Scientist: Which surface of the target, a 5-carboxymethyl-2-hydroxymuconate isomerase from Roseobacteraceae, does this nanobody cover? Here are the sequences.

Target: MPHVVIEYAEAHLGEPAITALMQAAYEVCATSGVMQPEDVKVRAIPLRHLLLQGGAESFVHITLSLLAGRTPEQKEGHAIALRTRLTADFPDIDALSIDIRDMDPAAYKNAFGSGERGDRVLV

Starting nanobody: QVQLQESGGGLVQAGGSLRLSCVASGRLADDSEHVWFRQAPGKERKFVAAIKLDKTYYAESVKGRFTISRDNAKNTVHLQMNSLKPEDTAVYYCHSWDSDTSLNYWGKGTQVTVSS

In silico complex, binder last:
């Protein structure tokens, strides 16, 4: 179940821009061949307070979390695909970064006999 | 501060070749990402090719025709463009993403025109 979390500088991306950015990130994930399009979940978190270096004012950071099982090469290639698509669509973002993280299959509620919410197990 | 300068654009007939170069003035981390983008008139800017260390990535439309390479001694990234088509006509932009700072740098672009 891929989760795409977009943290962005609210002062520098209005509602139309962040909506387009979310859609572009989805499209890259949906066409990647390493995840199911219907499983991809995208959300954006506006940031009011930032301290950036080098004169940077605009900021986007994407965390993509997905179940473990991709190779380092697949993750690197997908991170580059995300970064290059978003850079093309939004060339004015000063600081843009992507991080891809593995979710632990043992800690994530799997679908064999469990609901989508998963059971919470205190172990 | 890093500045990027493209060169090697121009007019070429379909089936021809061009070699673009991008020279960086300033320091970038060794594992920075270097990218060529292109933008045709009235179109969105699109990814062409990327290089990070010794790994290369290509848009499907250019695979087998274009080759990205890096000369670290000259602080230069190249794009060899073979078997050019009219659809390759665009302004080509050099771009670098510094892995240490996450900052993006852009060149001013170089025009490539492929005539039929």
């Amino acid at each position: 179940m891929p989760h795409v979390v977009i943290e962005y500088a609210e002062a520098h991306l209005g509602e139309p821009a962040i909506t387009a950015l979310m859609q572009a990130a989805y499209e890259v994930c949906a066409t990647s061949g390493v995840m199911q399009p219907e499983d991809v979940k995208v959300r954006a978190i506006p940031l009011r307070h930032l301290l950036l270096q080098g004169g940077a004012e605009s900021f986007v950071h994407i965390t993509l979390s997905l179940l473990a099982g991709r190779t380092p090469e697949q993750k690197e290639g997908h991170a580059i695909a995300l970064r290059t698509r978003l850079t093309a669509d939004f060339p004015d973002i000063d600081a843009l970064s992507i991080d891809i993280r593995d979710m632990d299959p043992a800690a994530y509620k799997n679908a064999f006999g469990s609901g989508e919410r998963g059971d919470r197990v205190l172990v | 501060q890093v500045q990027l300068q493209e060169s090697g654009g121009g007019l070429v007939q379909a089936g021809g070749s061009l070699r673009l170069s991008c020279v960086a003035s300033g320091r970038l981390a060794d594992d920075s990402e270097h990218v060529w983008f292109r933008q045709a008139p009235g179109k969105e800017r699109k990814f062409v090719a990327a290089i990070k260390l010794d790994k290369t990535y290509y848009a499907e439309s250019v695979k087998g025709r274009f080759t990205i390479s890096r000369d670290n001694a000259k602080n230069t990234v190249h794009l060899q463009m073979n078997s050019l088509k009219p659809e390759d006509t665009a302004v080509y932009y050099c771009h670098s993403w510094d892995s240490d700072t996450s900052l993006n740098y852009w060149g001013k672009g170089t025009q490539v025109t492929v005539s039929s």

Colleague: It covers a helical face running from the target's Glu76 to Asp89, the following loop, and a strand containing Ala95, Leu96 and Ser97. The binder's CDR1, CDR2 and framework lie against the helix, while CDR3 follows the loop and strand. Numbering is sequential along each chain, without an antibody scheme. All structures and binding effects here are computed, and none is measured.

Scientist: Each mutant is compared with the incumbent, the best design so far, initially the starting nanobody. What does Y57D with S102K do?

Colleague: The pair is predicted to be very damaging. The binder's Tyr57, in CDR2, rests against the target's Gly77 and Ile80, and its Ser102, in CDR3, forms a backbone hydrogen bond with the target's Leu96. The mutant has no reliable placement. Aspartate is a poor cover for a greasy isoleucine, but either change could be responsible.

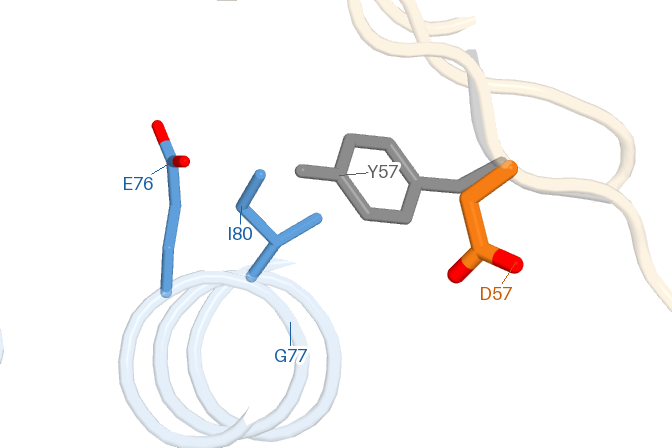
Y57D is overlaid on the incumbent's pose near Glu76, Gly77 and Ile80, with the old side chain gray, the new one orange and target residues blue. Dashes in these pictures mark polar contacts in a single prediction; the discussion ignores those that don't recur across predictions.

Scientist: And S102N by itself?

Colleague: It comes out far behind in the prediction, with no trustworthy binding geometry. Asparagine could in principle make the same backbone bond to the target's Leu96, so perhaps its larger side chain disturbs how CDR3 meets the strand.

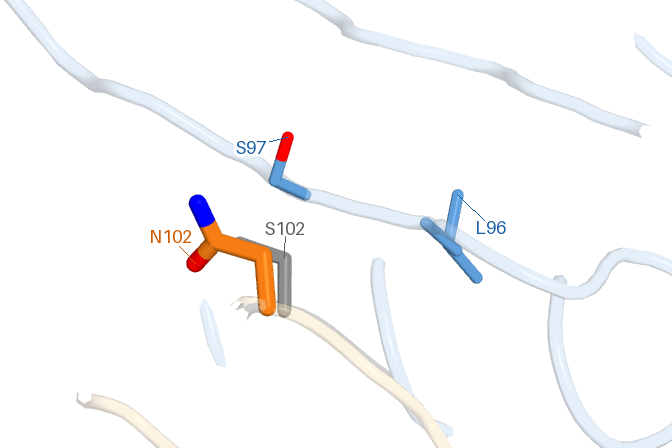
S102N is shown beside the target's Leu96 and Ser97.

Scientist: What if E33S accompanies S102N?

Colleague: That is predicted to weaken binding sharply, and the docking is uncertain. The binder's Glu33, in CDR1, lies against the target's Ile80 and forms a salt bridge with Arg83, which neutral serine cannot do. Since S102N is so costly alone, though, this says little about position 33.

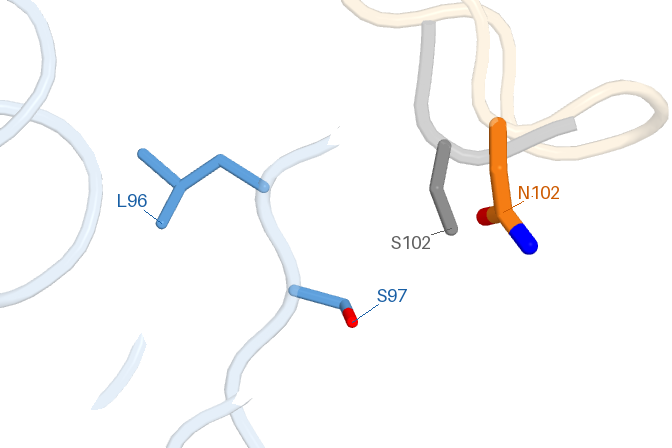
S102N is overlaid on the incumbent's pose near the target's Leu96 and Ser97.

Scientist: How about W97F with S102N?

Colleague: This mutant also falls far behind in the prediction and lacks a dependable pose. The binder's Trp97, in CDR3, leans on the target's Arg83 and Ser97 and hydrogen-bonds to the Leu96 backbone. Phenylalanine is smaller and has no side-chain donor, but S102N masks its effect.

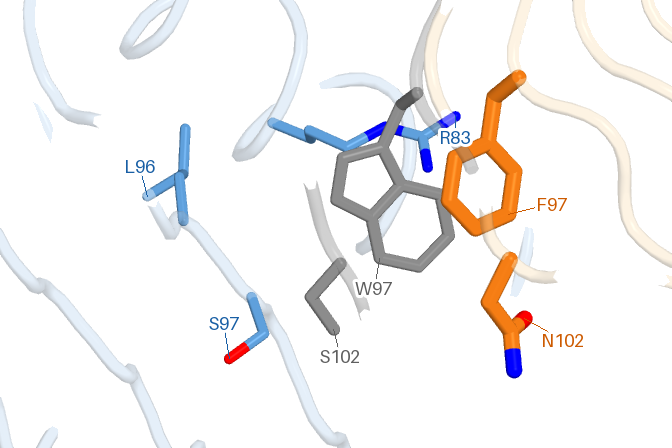
W97F and S102N appear with the target's Arg83, Leu96 and Ser97.

Scientist: What happens with A50Y in CDR2?

Colleague: It is predicted to be severely damaging. The binder's Ala50 only grazes the target's Ile80, and with tyrosine there the complex no longer settles convincingly. A light contact need not mean spare room, and the ring may crowd the helix or the binder's own side chains.

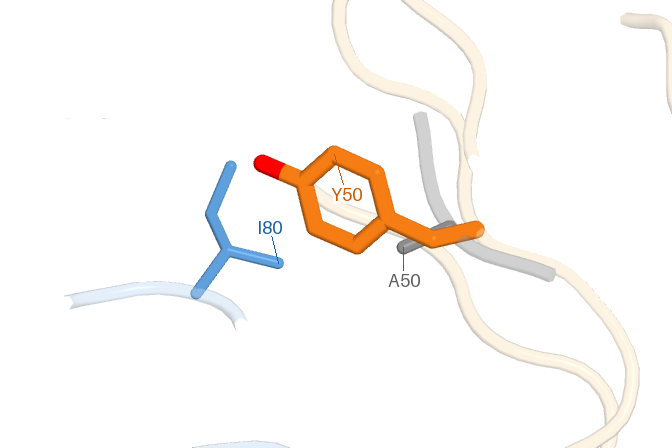
A50Y is shown next to the target's Ile80.

Scientist: What does S102G do?

Colleague: Predicted binding weakens greatly, leaving no credible pose. Glycine keeps the backbone atoms that bond to the target's Leu96 and cannot crowd anything, so bulk cannot be the whole story here. Its flexibility may loosen a CDR3 conformation that serine supports.

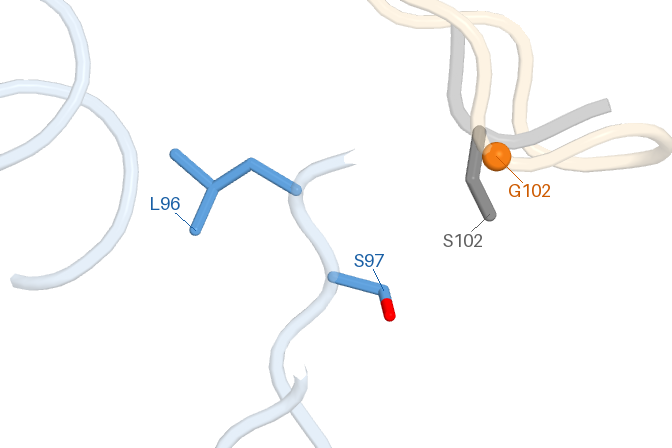
S102G is drawn alongside the target's Leu96 and Ser97.

Scientist: And Y57W?

Colleague: The prediction puts it far behind, without a well-defined complex. Tryptophan remains aromatic, but its broader ring system may not fit where tyrosine lies over the target's Gly77 and Ile80. It also lacks tyrosine's hydroxyl.

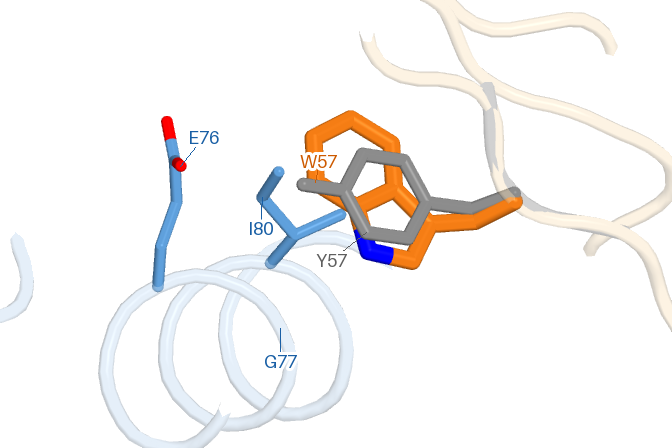
Y57W is overlaid on the incumbent's pose by the target's Glu76, Gly77 and Ile80.

Scientist: How does V35D with Y57K fare?

Colleague: Together they are predicted to be highly damaging, and the binder's position becomes doubtful. Its Val35, in CDR1, sits against the target's Thr84, where aspartate would probably bury a charge. Lysine at 57 gives up the flat ring over the target's Ile80. The effects cannot be separated.

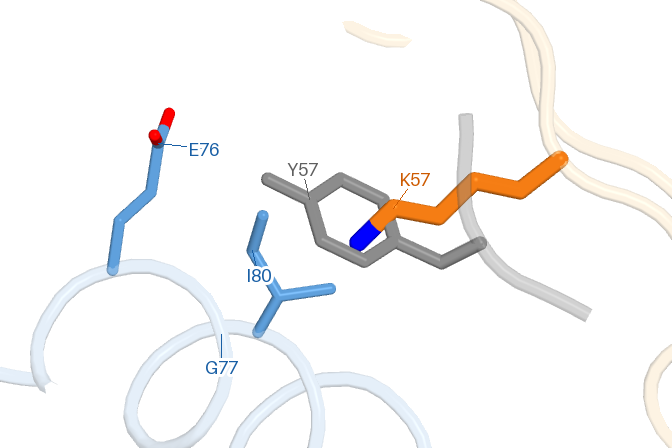
Y57K is shown near the target's Glu76, Gly77 and Ile80.

Scientist: What about L103V in CDR3?

Colleague: It is predicted to weaken binding substantially. The binder's Leu103 merely brushes the target's Gln53, Ala56, Asp94 and Ala95, yet the shorter valine yields no convincing arrangement. Such faint contacts don't explain so large a loss.

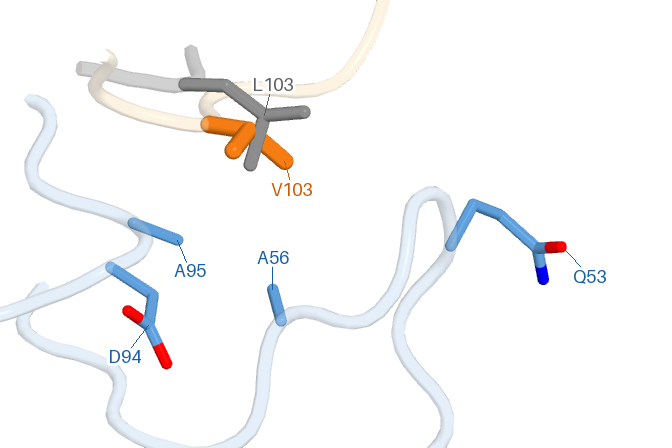
L103V appears among the target's Gln53, Ala56, Asp94 and Ala95.

Scientist: And V35I together with L103I?

Colleague: This mutant comes out ahead in the prediction and becomes the incumbent. The binder's Ile35 meets the target's Thr84 as valine did, and Ile103 skims the same residues as leucine. The binder's Asn104 even loses a hydrogen bond to the target's Asp94 backbone, though their backbone-to-backbone bond persists. Snugger nonpolar packing is a plausible reason for the gain, but this comparison credits neither change individually.

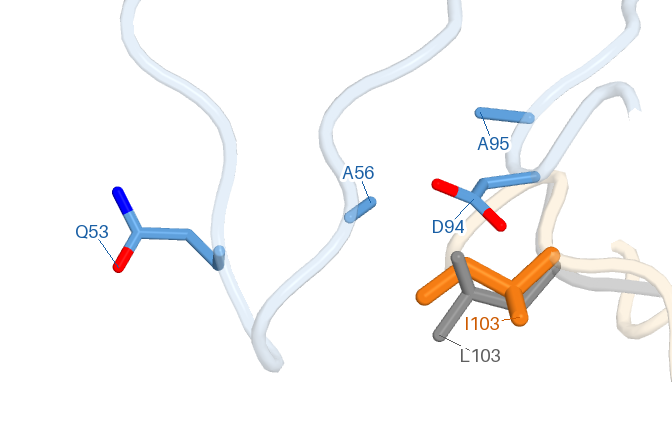
L103I is shown with the target's Gln53, Ala56, Asp94 and Ala95.

Scientist: With both isoleucines carried forward, what does S102P do?

Colleague: It comes out behind in the prediction. Proline has no backbone NH to donate, and the bond to the target's Leu96 disappears, leaving only glancing contact from Asp94 to Ser97. Elsewhere, the binder's Lys52 loses its salt bridge to the target's Glu76. A pose survives, but the background differs from that of the earlier changes at 102, so proline is not necessarily the gentler substitute.

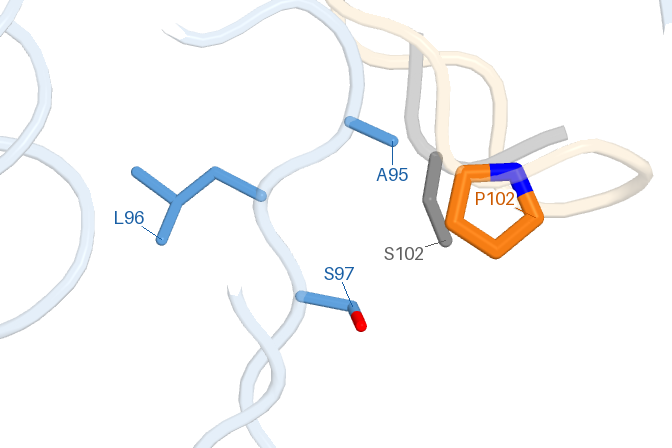
S102P is drawn beside the target's Ala95, Leu96 and Ser97.

Scientist: What about reverting position 35, with I35V?

Colleague: The reversion is predicted to weaken binding markedly, and no reliable pose remains. This mutant is the starting nanobody plus L103I, so that change alone does not deliver the gain. Ile35 matters, at least alongside Ile103, perhaps because its extra carbon fills space against the target's Thr84.

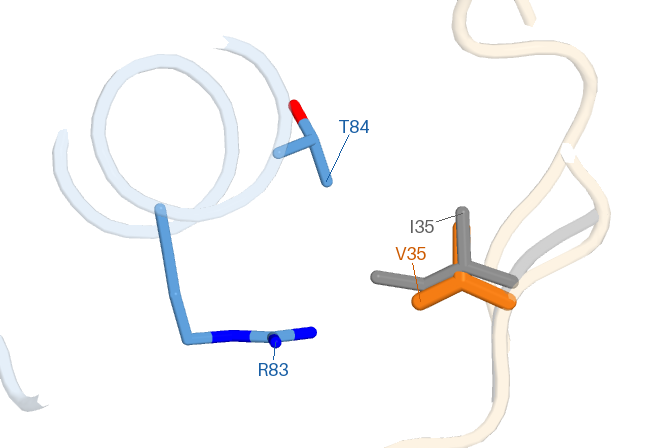
I35V is shown near the target's Arg83 and Thr84.

Scientist: How does K55R in CDR2 turn out?

Colleague: It is predicted to be advantageous, and it joins the isoleucines in a new incumbent. Lysine already forms a salt bridge with the target's Glu76. Arginine keeps that bridge and also lies against the glutamate, as its broad, flat guanidinium group allows. The binder's Tyr57 gains a hydrogen bond to Glu76, while its Lys52 loses its bridge there. The benefit probably reflects this whole rearrangement.

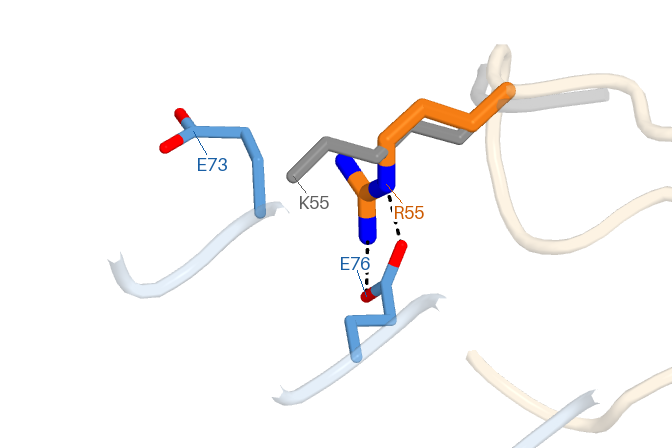
K55R appears with the target's Glu73 and Glu76.

Scientist: What comes of E33D with S102R?

Colleague: The combination lands far behind in the prediction, with no secure placement. Aspartate keeps the charge but may fall short of the target's Arg83 and Ile80. Arginine replaces the serine facing the target's Leu96, where other substitutions are already costly, so E33D cannot be singled out.

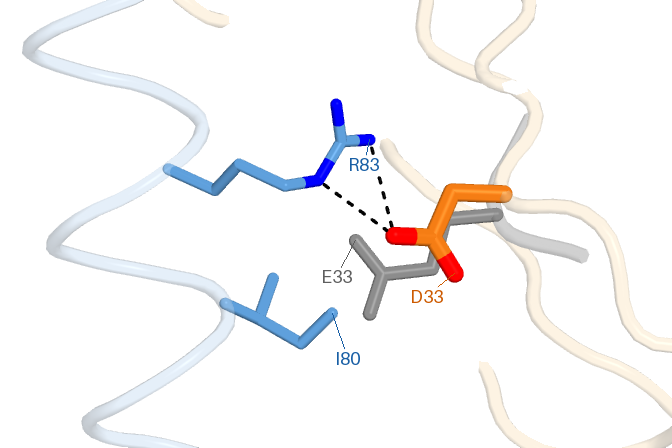
E33D is drawn beside the target's Ile80 and Arg83.

Scientist: And W97L?

Colleague: A large weakening of binding is predicted, and the pose becomes unreliable. Leucine is hydrophobic, but it offers neither a broad ring against the target's Arg83 and Ser97 nor a side-chain donor for the Leu96 backbone. Greasiness alone seems insufficient here.

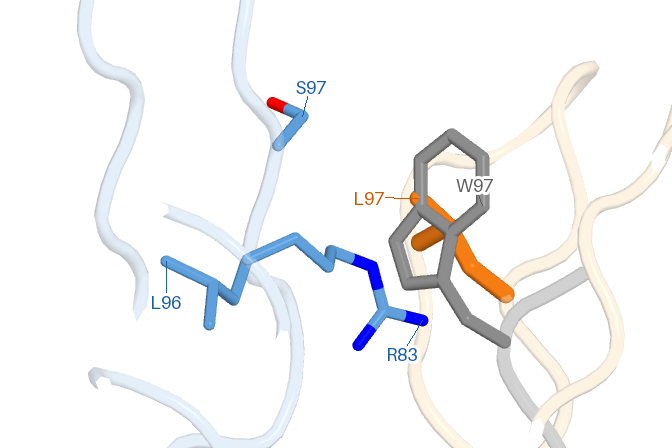
W97L is shown with the target's Arg83, Leu96 and Ser97.

Scientist: What does N104Q in CDR3 do?

Colleague: It is predicted to be strongly damaging. Like the binder's Asn104, glutamine bonds to the backbone of the target's Ile93 and Asp94. It adds a hydrogen bond to the target's Thr87 and contact with Thr87 and Leu96, and the binder's Lys52 regains its bridge to Glu76. These contacts don't explain the loss, and they show that a busier interface need not be predicted to bind better.

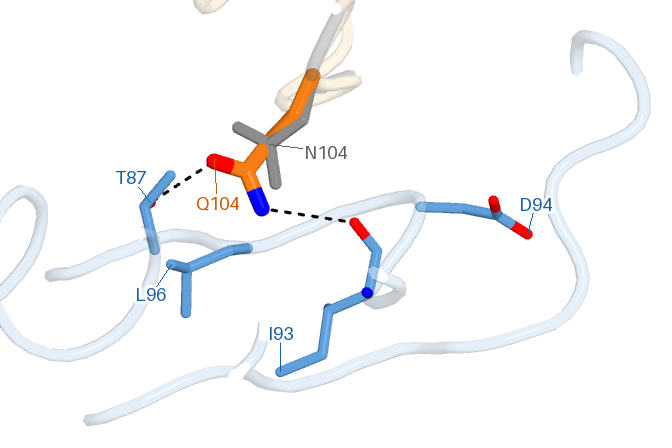
N104Q appears among the target's Thr87, Ile93, Asp94 and Leu96.

Scientist: How about E33D with R55G?

Colleague: The prediction places that pair well behind, with no believable docking. Glycine removes the side chain that pairs with the target's Glu76, while aspartate shortens the one reaching Arg83. Both salt bridges to the helix are at risk, and either change could account for the result.

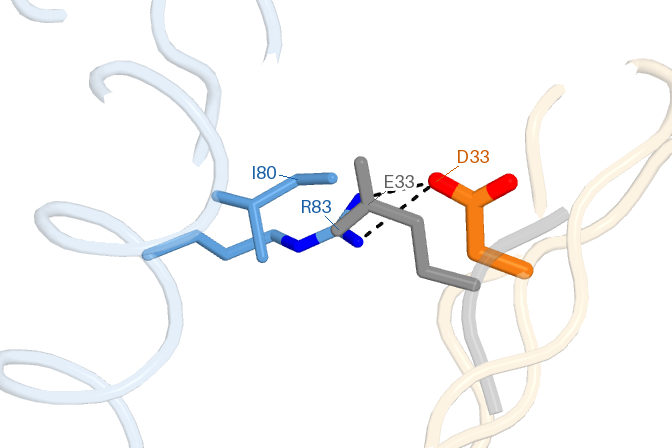
E33D is shown facing the target's Ile80 and Arg83.

Scientist: And Y57T?

Colleague: It is predicted to weaken binding greatly, leaving the binder's placement unresolved. In the incumbent, Tyr57 covers the target's Ile80 and hydrogen-bonds to Glu76. Threonine has a hydroxyl but probably lacks the reach for both jobs. Given the tryptophan result too, tyrosine's particular shape seems to matter.

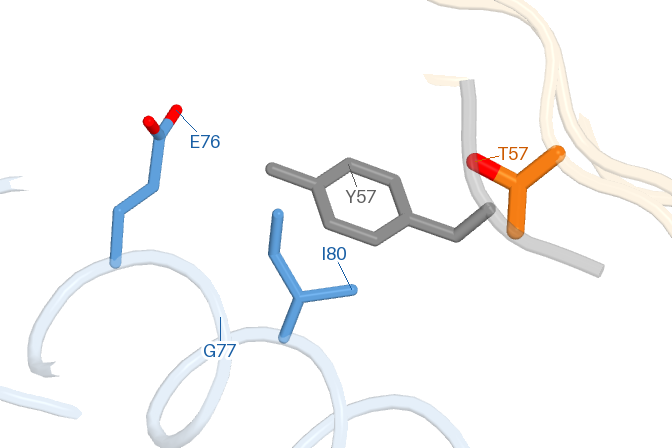
Y57T is drawn near the target's Glu76, Gly77 and Ile80.

Scientist: What happens with W97Y?

Colleague: It comes out far behind in the prediction. Tyrosine keeps the contacts with the target's Arg83 and Ser97 and the bond to the Leu96 backbone, and it also rests on Leu96. The binder's Asn104 gains hydrogen bonds to the target's Arg83 and the Asp94 backbone. Nothing in these contacts accounts for the drop, though tryptophan's larger ring may simply fit better.

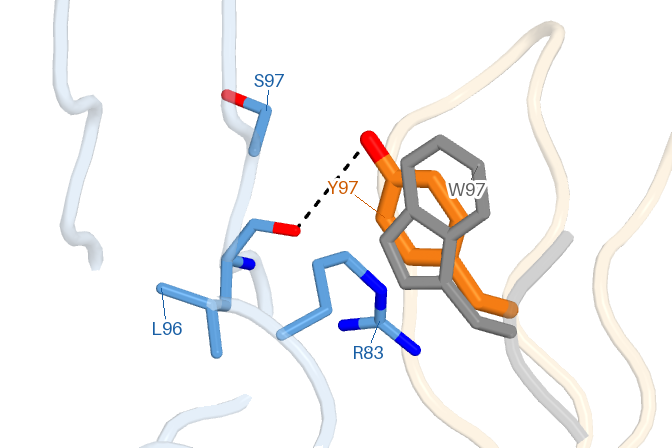
W97Y is shown beside the target's Arg83, Leu96 and Ser97.

Scientist: Which design is best overall?

Colleague: The one carrying V35I, K55R and L103I. It comes out far ahead of the start in the prediction, although confidence in its modelled interface is only moderate.

Final nanobody: QVQLQESGGGLVQAGGSLRLSCVASGRLADDSEHIWFRQAPGKERKFVAAIKLDRTYYAESVKGRFTISRDNAKNTVHLQMNSLKPEDTAVYYCHSWDSDTSINYWGKGTQVTVSS

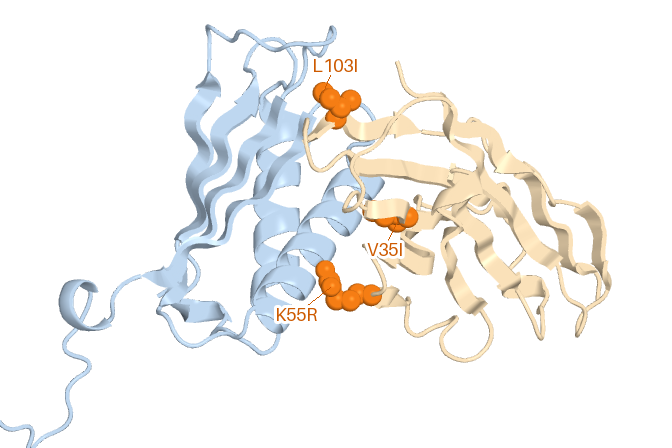
The whole final complex is shown with the target pale blue, the binder pale orange and the side chains that differ from the start as orange spheres.

Scientist: So what does this target want from a binder?

Colleague: Along the helix, the predictions favor close nonpolar packing flanked by complementary charges. The binder's Ile35 meets the target's Thr84, Arg55 pairs with Glu76, and Tyr57 spans Glu76 and Ile80. The binder's Glu33 bridges to Arg83, though it is never changed alone. Its Phe37, Phe47, His95 and Trp106 cover the stretch from the target's Thr84 to Pro91, but are untested.

Along the loop and strand, the predictions favor a CDR3 that bonds to the target's backbone, with Trp97 and Ser102 engaging Leu96, and Asn104 engaging Ile93 and Asp94. The binder's Ile103 rests on the target's Ala95 in the final model, with no separate benefit established.

They disfavor a bulky ring at binder position 50, valine at 35 or 103, and the replacements tried at 57, 97, 102 and 104. Like charges remain close, the binder's Glu44 to the target's Asp89 and its Lys52 to Arg83, at unknown cost. Above all, the predictions favor keeping the aromatic shapes and backbone pairing, with modest refinements of packing and charge around them.